# An antibody Fv against the galactitol-specific PTS IIB component

The target was the galactitol-specific IIB component of a bacterial PTS system: MKKYTVLVACGAGIATSTVVCERVENLLKDNSINAEVVQCKIAEVASRQEGADLIVSTTILPTTYSIPALSATSYITGIGMEALDQKIIDALNKTFVN

The starting Fv, with its heavy chain (HC) and light chain (LC) each numbered sequentially, was: VH: QITLKESGPTLVKPTQTLTLTCTVSGFSLSKAIMNWIRQPPGKALEWLGVITVYGKTLYNAAFMSRLTITKDNSKNQVVLTMNNMDPVDTATYYCARIPLITELDFFDYWGQGTLVTVSS VL: DIQMTQSPSSLSASVGDRVTITCKASQDIGYALAWYQQKPGKAPKLLIYDASTRYTGVPDRFSGSGYGTDFTFTISSLQPEDIATYFCQQSEGSTLTFGQGTKLEIK

The two are predicted to dock like this:
Amino acid sequence: MKKYTVLVACGAGIATSTVVCERVENLLKDNSINAEVVQCKIAEVASRQEGADLIVSTTILPTTYSIPALSATSYITGIGMEALDQKIIDALNKTFVN
Amino acid sequence: QITLKESGPTLVKPTQTLTLTCTVSGFSLSKAIMNWIRQPPGKALEWLGVITVYGKTLYNAAFMSRLTITKDNSKNQVVLTMNNMDPVDTATYYCARIPLITELDFFDYWGQGTLVTVSS
Amino acid sequence: DIQMTQSPSSLSASVGDRVTITCKASQDIGYALAWYQQKPGKAPKLLIYDASTRYTGVPDRFSGSGYGTDFTFTISSLQPEDIATYFCQQSEGSTLTFGQGTKLEIK
């Protein structure tokens, strides 16, 4: 069974970033998506993207990457959380196509 | 009205285990990021650790072998357990909240603090 | 761990004076910095977060600025009730750390 890898990229705020990571983990589990969520710093994303399927970032990313990237702002503000949920699910479903 | 209050023993003997309880009101603990922070007399504040909204814990590496933070959302309580207390652990212990306002961690509400003295 | 060094360690000023306290981080923390006031025998009170954003209910005389490693906290016109120790705190690192504090007294 294919296991996805989602990077939760953090600028600062270890506690707040961990909450975002936990939200993503719960989302994927609740949707029966086989995935690993890896919390990392922004500076680590470039080296980690080769083994990952999606980036979810708590802050503005400094560049574009070779895999899809989504902002986690909705999980911090509490506004539009369901729309972000669906974007994450859709992004992983699209990695099926190759 | 948001309040945080620490309770527990004020005197502990060396090697004993400290248990402190933070009781909160005015917000849902199930939606809060809760921390323990201490201040030795005349010294800087030291962050001990955090328990997130979903129950994951992160600890300061200097203390992580001796710390456990747990919570009970239905009782509005966050509990600090710290093993093998030593006189250098004498400090005022605070619980504090991180609001989910920005991606950064800062403490908007603090308890009044409780002084714990570790002495024979 | 990221070390936070405050200057000065203490100062005395008169009512109405402009007071400036600095905080230096041992590495780049962007704007991940907060300032607290702690009065004798009391818990810290949040004044400034994200380096320059005033927390709700905090008087306009309190302000913060800076980015990266060098940060400044200012009281534009010192009031008698501002007697306290002031701390900075960073949240860039995996361990949250505080400055050692600046004790402010009124002449």

Every structure and effect on binding described here came from computation, not experiment.

## 1. HC L100M and LC S91Y

The mutant combining HC L100M and LC S91Y was a predicted regression from the starting design, which remained the reference. In CDR-H3, the leucine had rested against target T16, whereas methionine met target V19. In CDR-L3, tyrosine kept the serine's backbone hydrogen bond to target G13 and added contact with target A12, which HC L104 relinquished. Neither mutation could be blamed alone.

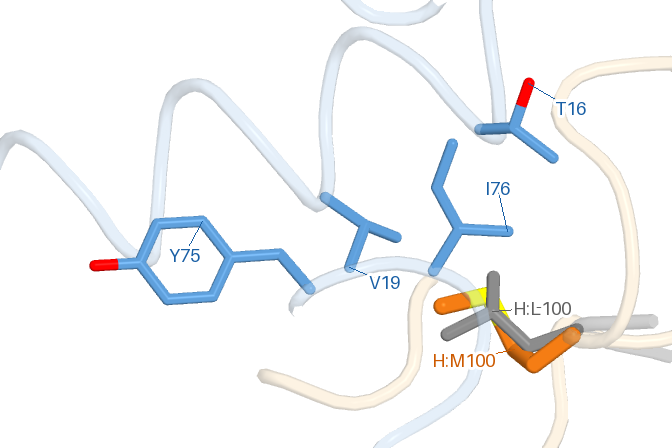
HC L100M, with the old side chain in gray, the new one in orange, and target T16, V19, Y75 and I76 in blue. The close-ups each come from a single predicted structure, whose polar contacts are dashed; the discussion ignores those that don't recur across predictions.

## 2. LC S91D

Predicted binding by the LC S91D mutant surpassed that of the reference. Aspartate preserved the main-chain hydrogen bond to target G13, in the loop just before a helix, while HC L104 lost its packing against target A12. These contacts did not explain the gain. The mutant became the reference.

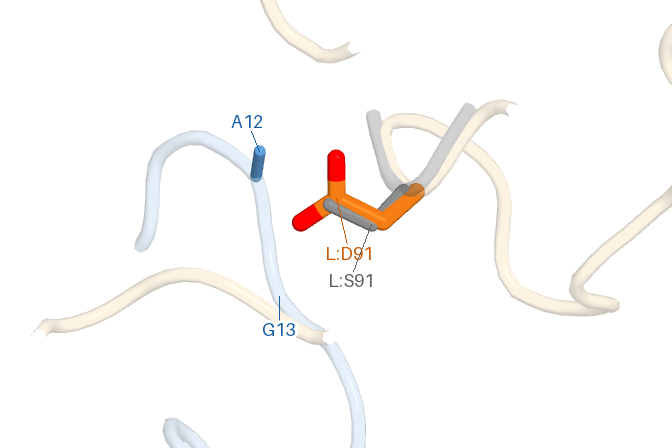
LC S91D beside target A12 and G13.

## 3. HC V53P and LC E92Y

Judged against the reference, the mutant with HC V53P and LC E92Y had a firmer modelled hold on the target. The CDR-L3 tyrosine gave up glutamate's salt bridge to target K41 but kept the backbone hydrogen bond, and lay against target G11, A12 and K41. In CDR-H2, proline only grazed target V19, where valine had packed.

The ring's broad surface may have outweighed the ion pair, or proline may have stiffened its loop usefully. Both mutations were carried forward.

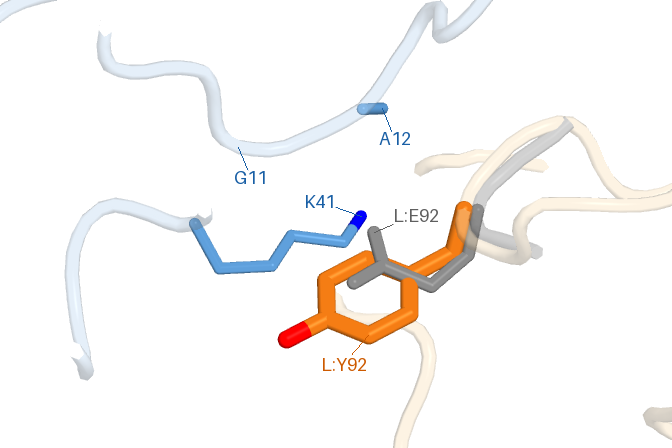
LC E92Y with target G11, A12 and K41.

## 4. HC S30T and LC G93S

With HC S30T and LC G93S in place, the target was predicted to be engaged better than by the reference. HC position 30, in CDR-H1, made no lasting target contact before or after, and LC position 93 continued merely to brush target I14. Nearby, LC S94 took up contact with that isoleucine as HC L58 left it, and HC V50 left target A15. Replacing a flexible glycine might have settled CDR-L3, but neither mutation was tested alone. Both entered the reference.

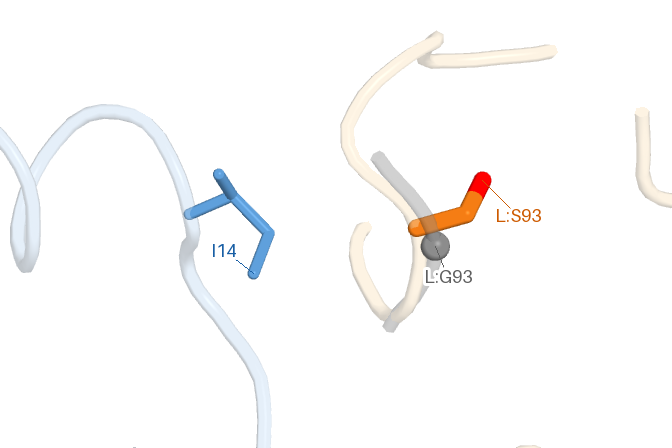
LC G93S near target I14.

## 5. HC T52M and HC Y54R

Scoring HC T52M with HC Y54R suggested far poorer predicted binding, and both CDR-H2 mutations were dropped. Methionine lay against A15, T18 and V19 of the target helix but could not replace threonine's hydrogen bond to target E22. Tyrosine had covered target V19, E22 and R23, whereas arginine only skimmed target E22 and N26. The backbone hydrogen bond from HC K56 to target E22 also vanished. Dismantling the polar and packing contacts around this glutamate probably caused much of the loss.

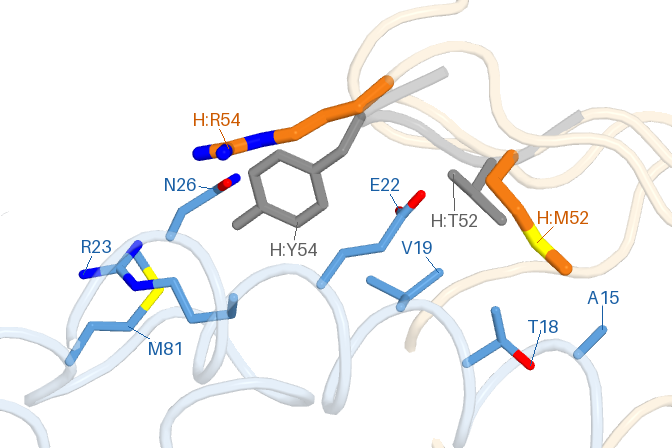
HC T52M and HC Y54R with target residues including A15, T18, V19, E22, R23 and N26.

## 6. HC L100W and HC L104D

The mutant pairing HC L100W with HC L104D was a large computed regression, and the reference stood. Leucine at HC position 100 had contacted target T16 and V19, but tryptophan retained only the valine. HC position 104 stayed peripheral with either side chain. LC D91, whose side chain by now hydrogen-bonded to the backbone of target G13, lost that bond. The bulky indole, the extra charge in an already acidic CDR-H3, or both may have disturbed the fit.

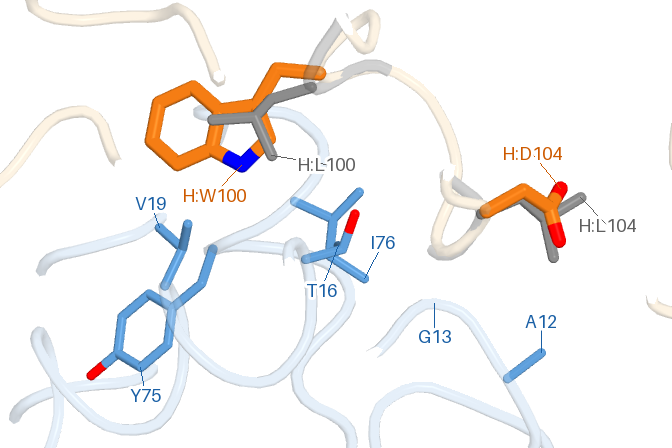
HC L100W and HC L104D with target residues including A12, G13, T16 and V19.

## 7. HC Y54K

Modelled binding by the HC Y54K mutant trailed that of the reference, so tyrosine stayed. Lysine made only glancing contact with target E22 and N26, in place of the ring's packing across target V19, E22 and R23. HC I33 also lost contact with target T16. A positive charge near the glutamate apparently could not substitute for a flat surface laid along the helix.

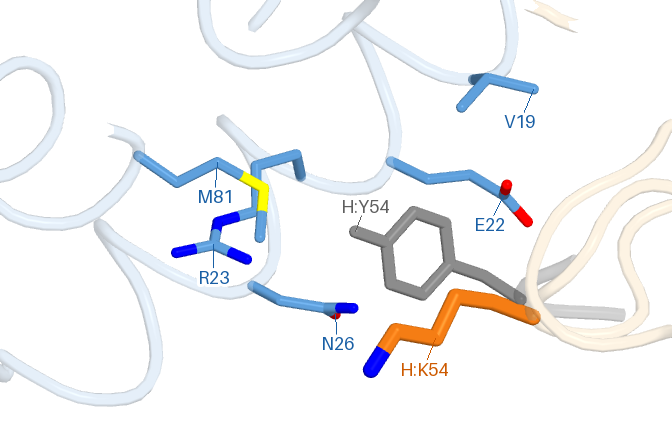
HC Y54K with target V19, E22, R23, N26 and M81.

## 8. HC Y54L and LC Y92E

Relative to the reference, the predicted hold of the mutant bearing HC Y54L and LC Y92E was far looser. Leucine kept contact with target E22 but not with target V19 or R23, suggesting that hydrophobicity without the ring's reach was insufficient. The restored LC glutamate traded packing against target K41 for a salt bridge. Either change could have contributed, and neither was kept.

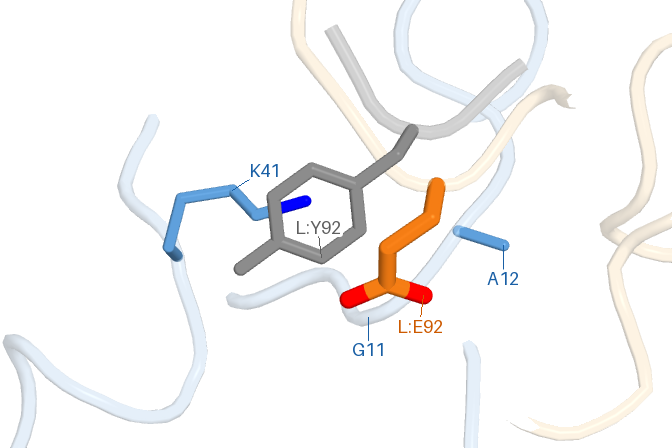
LC Y92E with target G11, A12 and K41.

## 9. HC E103H and LC D91Y

With HC E103H and LC D91Y in place, computed engagement of the target was far worse than with the reference. In CDR-H3, glutamate had leaned on target loop residue T58, and histidine shifted to target T59. The LC tyrosine added contact with target A12 and kept the main-chain bond to target G13, but lacked aspartate's side-chain bond to that glycine. This loss may have mattered, although its effect could not be separated from the histidine's. The pair was discarded.

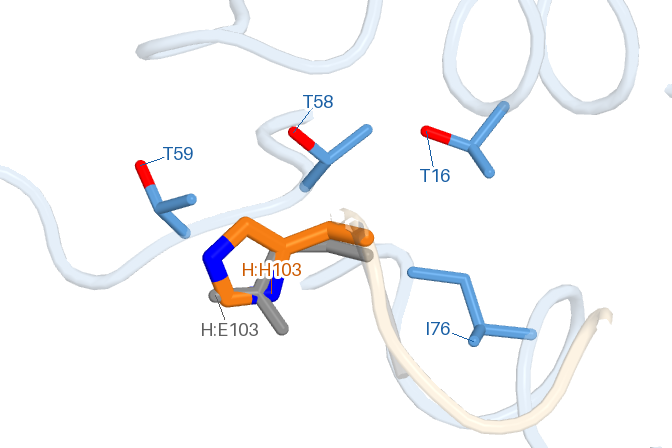
HC E103H with target T16, T58, T59 and I76.

## 10. HC Y54L and LC A32M

Calculations on HC Y54L with LC A32M pointed to much poorer binding, leaving the reference unchanged. Leucine again retained only target E22 among the tyrosine's partners. In CDR-L1, methionine reached target A12, which alanine had scarcely met, and HC E103 gained contacts with target A12 and G13. However, HC I33 and HC L100 lost their packing with target T16, as did HC T52 with target E22. Gains on the target loop seemed not to repay losses along the helix.

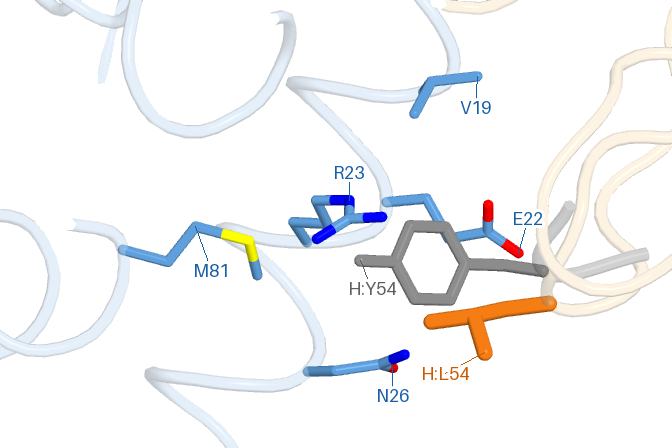
HC Y54L with target V19, E22, R23, N26 and M81.

## 11. HC K56R and LC Y92E

HC K56R together with LC Y92E was a predicted step back from the reference and was not retained. The CDR-H2 arginine preserved lysine's contacts with target T18 and E22 and added a salt bridge to target E25. The LC glutamate again exchanged packing for an ion pair with target K41, and LC S94 left target I14. Salt bridges must repay the cost of stripping water from their charges, which may explain why these brought no net benefit.

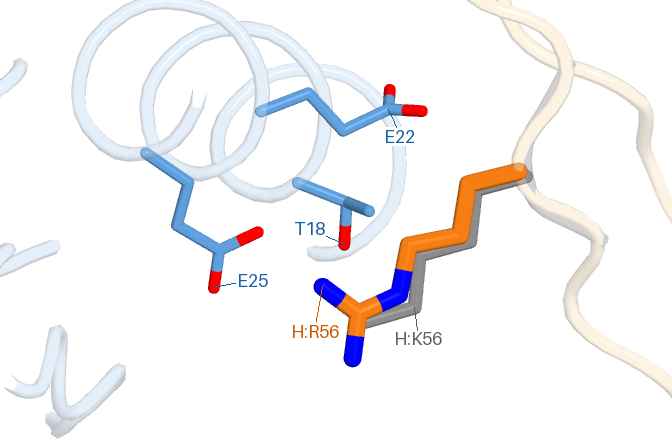
HC K56R with target T18, E22 and E25.

## 12. LC S94D

Computed binding by the LC S94D mutant fell short of that of the reference, which kept its serine. Both side chains lay against target I14, but in the mutant LC D91 lost its side-chain bond to target G13 and HC I33 lost contact with target T16. A carboxylate was plausibly a poor neighbour for the nonpolar isoleucine, and it may also have repelled LC D91 within CDR-L3.

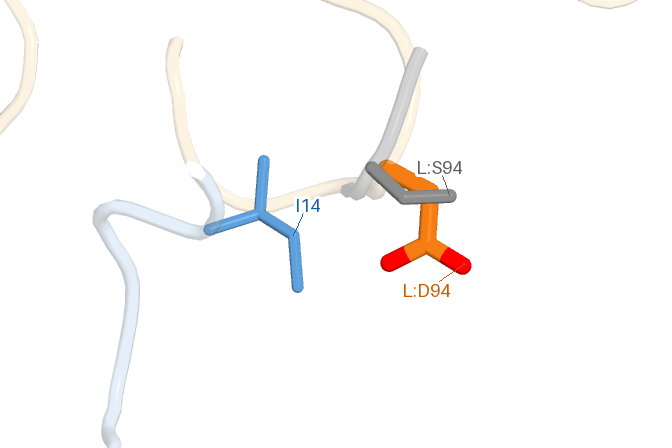
LC S94D beside target I14.

## 13. HC L58V

Compared with the reference, the HC L58V mutant had a looser predicted grip. The CDR-H2 leucine had rested against target T18, which valine hardly reached, and no other contact changed. The shorter, β-branched side chain probably left a gap beside the helix. Leucine was retained.

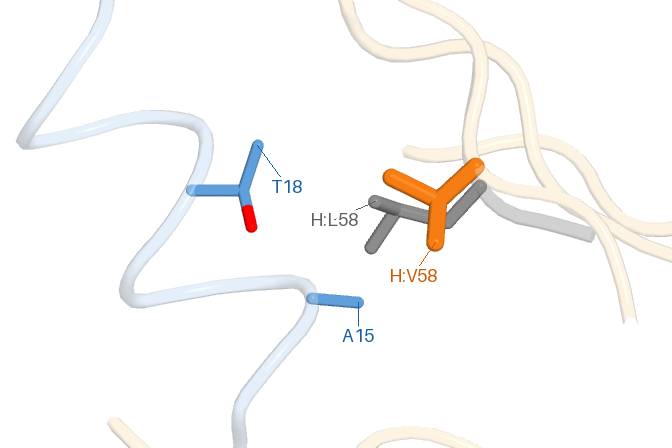
HC L58V with target A15 and T18.

## 14. HC L100F

With HC L100F in place, the target was expected to be engaged less well than by the reference. Phenylalanine kept leucine's contacts with target T16 and V19 and added target I76, while HC L104 gained a backbone hydrogen bond to target T16. The contacts thus left the decline unexplained. The mutation was set aside.

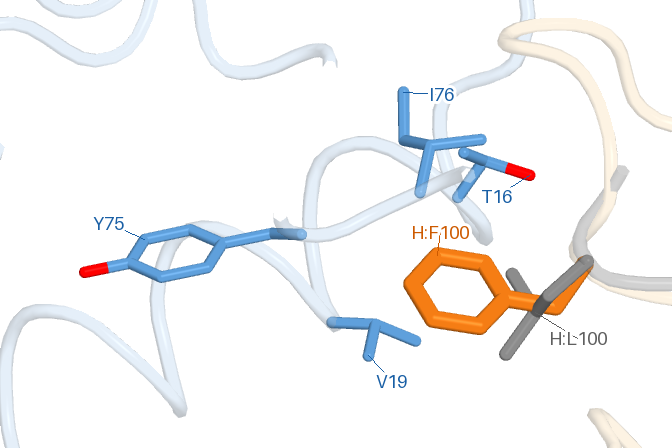
HC L100F with target T16, V19, Y75 and I76.

## 15. HC D105M and LC D91Y

Modelling HC D105M with LC D91Y suggested far poorer binding, and neither was adopted. The mutant could not be placed reliably on the target, so its contacts were unknown. In the reference, HC D105 of CDR-H3 hydrogen-bonded to the backbone of target I14, A15 and T16 and to that threonine's side chain. A carboxylate suits the exposed amides at the start of a helix, and methionine offers no equivalent. Losing this cap was a likely cause, though the LC aspartate that bonded to target G13 was removed too.

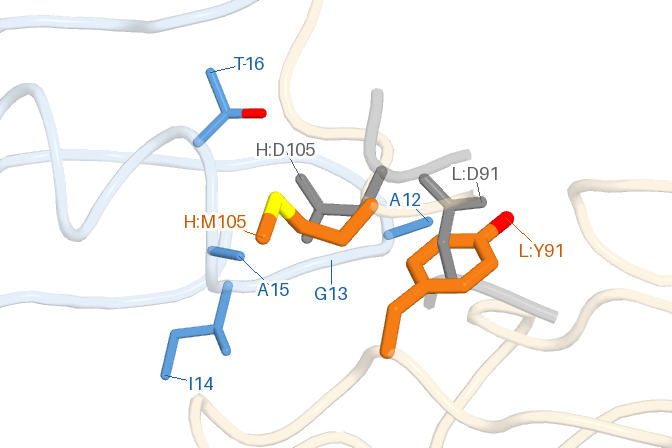
HC D105M and LC D91Y with target A12, G13, I14, A15 and T16.

## The resulting design

The best design was mutant 4, carrying HC S30T and V53P with LC S91D, E92Y and G93S. It was predicted to bind far better than the starting Fv, through a confidently modelled interface.

Its sequence was: VH: QITLKESGPTLVKPTQTLTLTCTVSGFSLTKAIMNWIRQPPGKALEWLGVITPYGKTLYNAAFMSRLTITKDNSKNQVVLTMNNMDPVDTATYYCARIPLITELDFFDYWGQGTLVTVSS VL: DIQMTQSPSSLSASVGDRVTITCKASQDIGYALAWYQQKPGKAPKLLIYDASTRYTGVPDRFSGSGYGTDFTFTISSLQPEDIATYFCQQDYSSTLTFGQGTKLEIK

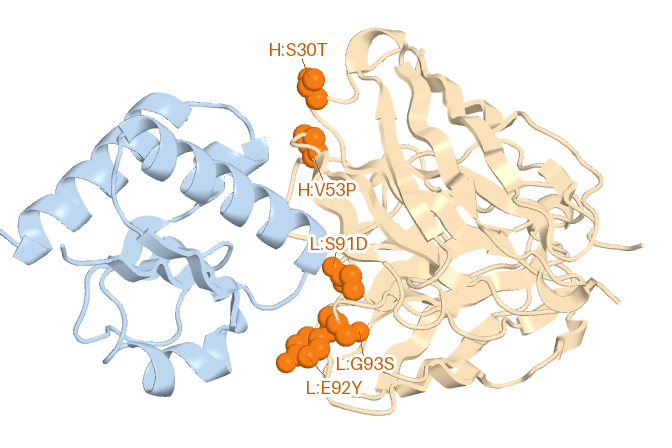
The final complex, with the target in pale blue, the binder in pale orange and side chains differing from the start as orange spheres.

## What the predictions favored

At the start of the target helix, the predictions favored small carboxylates that accept backbone hydrogen bonds: HC D105 for target I14 to T16, and LC D91 for target G13. Of these, only LC D91 was tested alone.

Along the helix, they favored an aromatic ring at HC Y54 across target V19, E22 and R23, and leucines at HC positions 58 and 100, facing target T18 and target T16 and V19 respectively. HC I33, never varied, added nonpolar packing. Beside target I14, neutral LC S94 was preferred to aspartate. Paired mutations also supported, less directly, a hydroxyl at HC T52 for target E22 and tyrosine at LC position 92 against target K41.

The predictions argued against replacing HC Y54 with basic or aliphatic residues, shortening HC L58, making HC L100 aromatic, or giving up packing for salt bridges. Tyrosine at LC position 91 appeared only in poorer mutants, though never alone. Additional contacts did not by themselves ensure better predicted binding.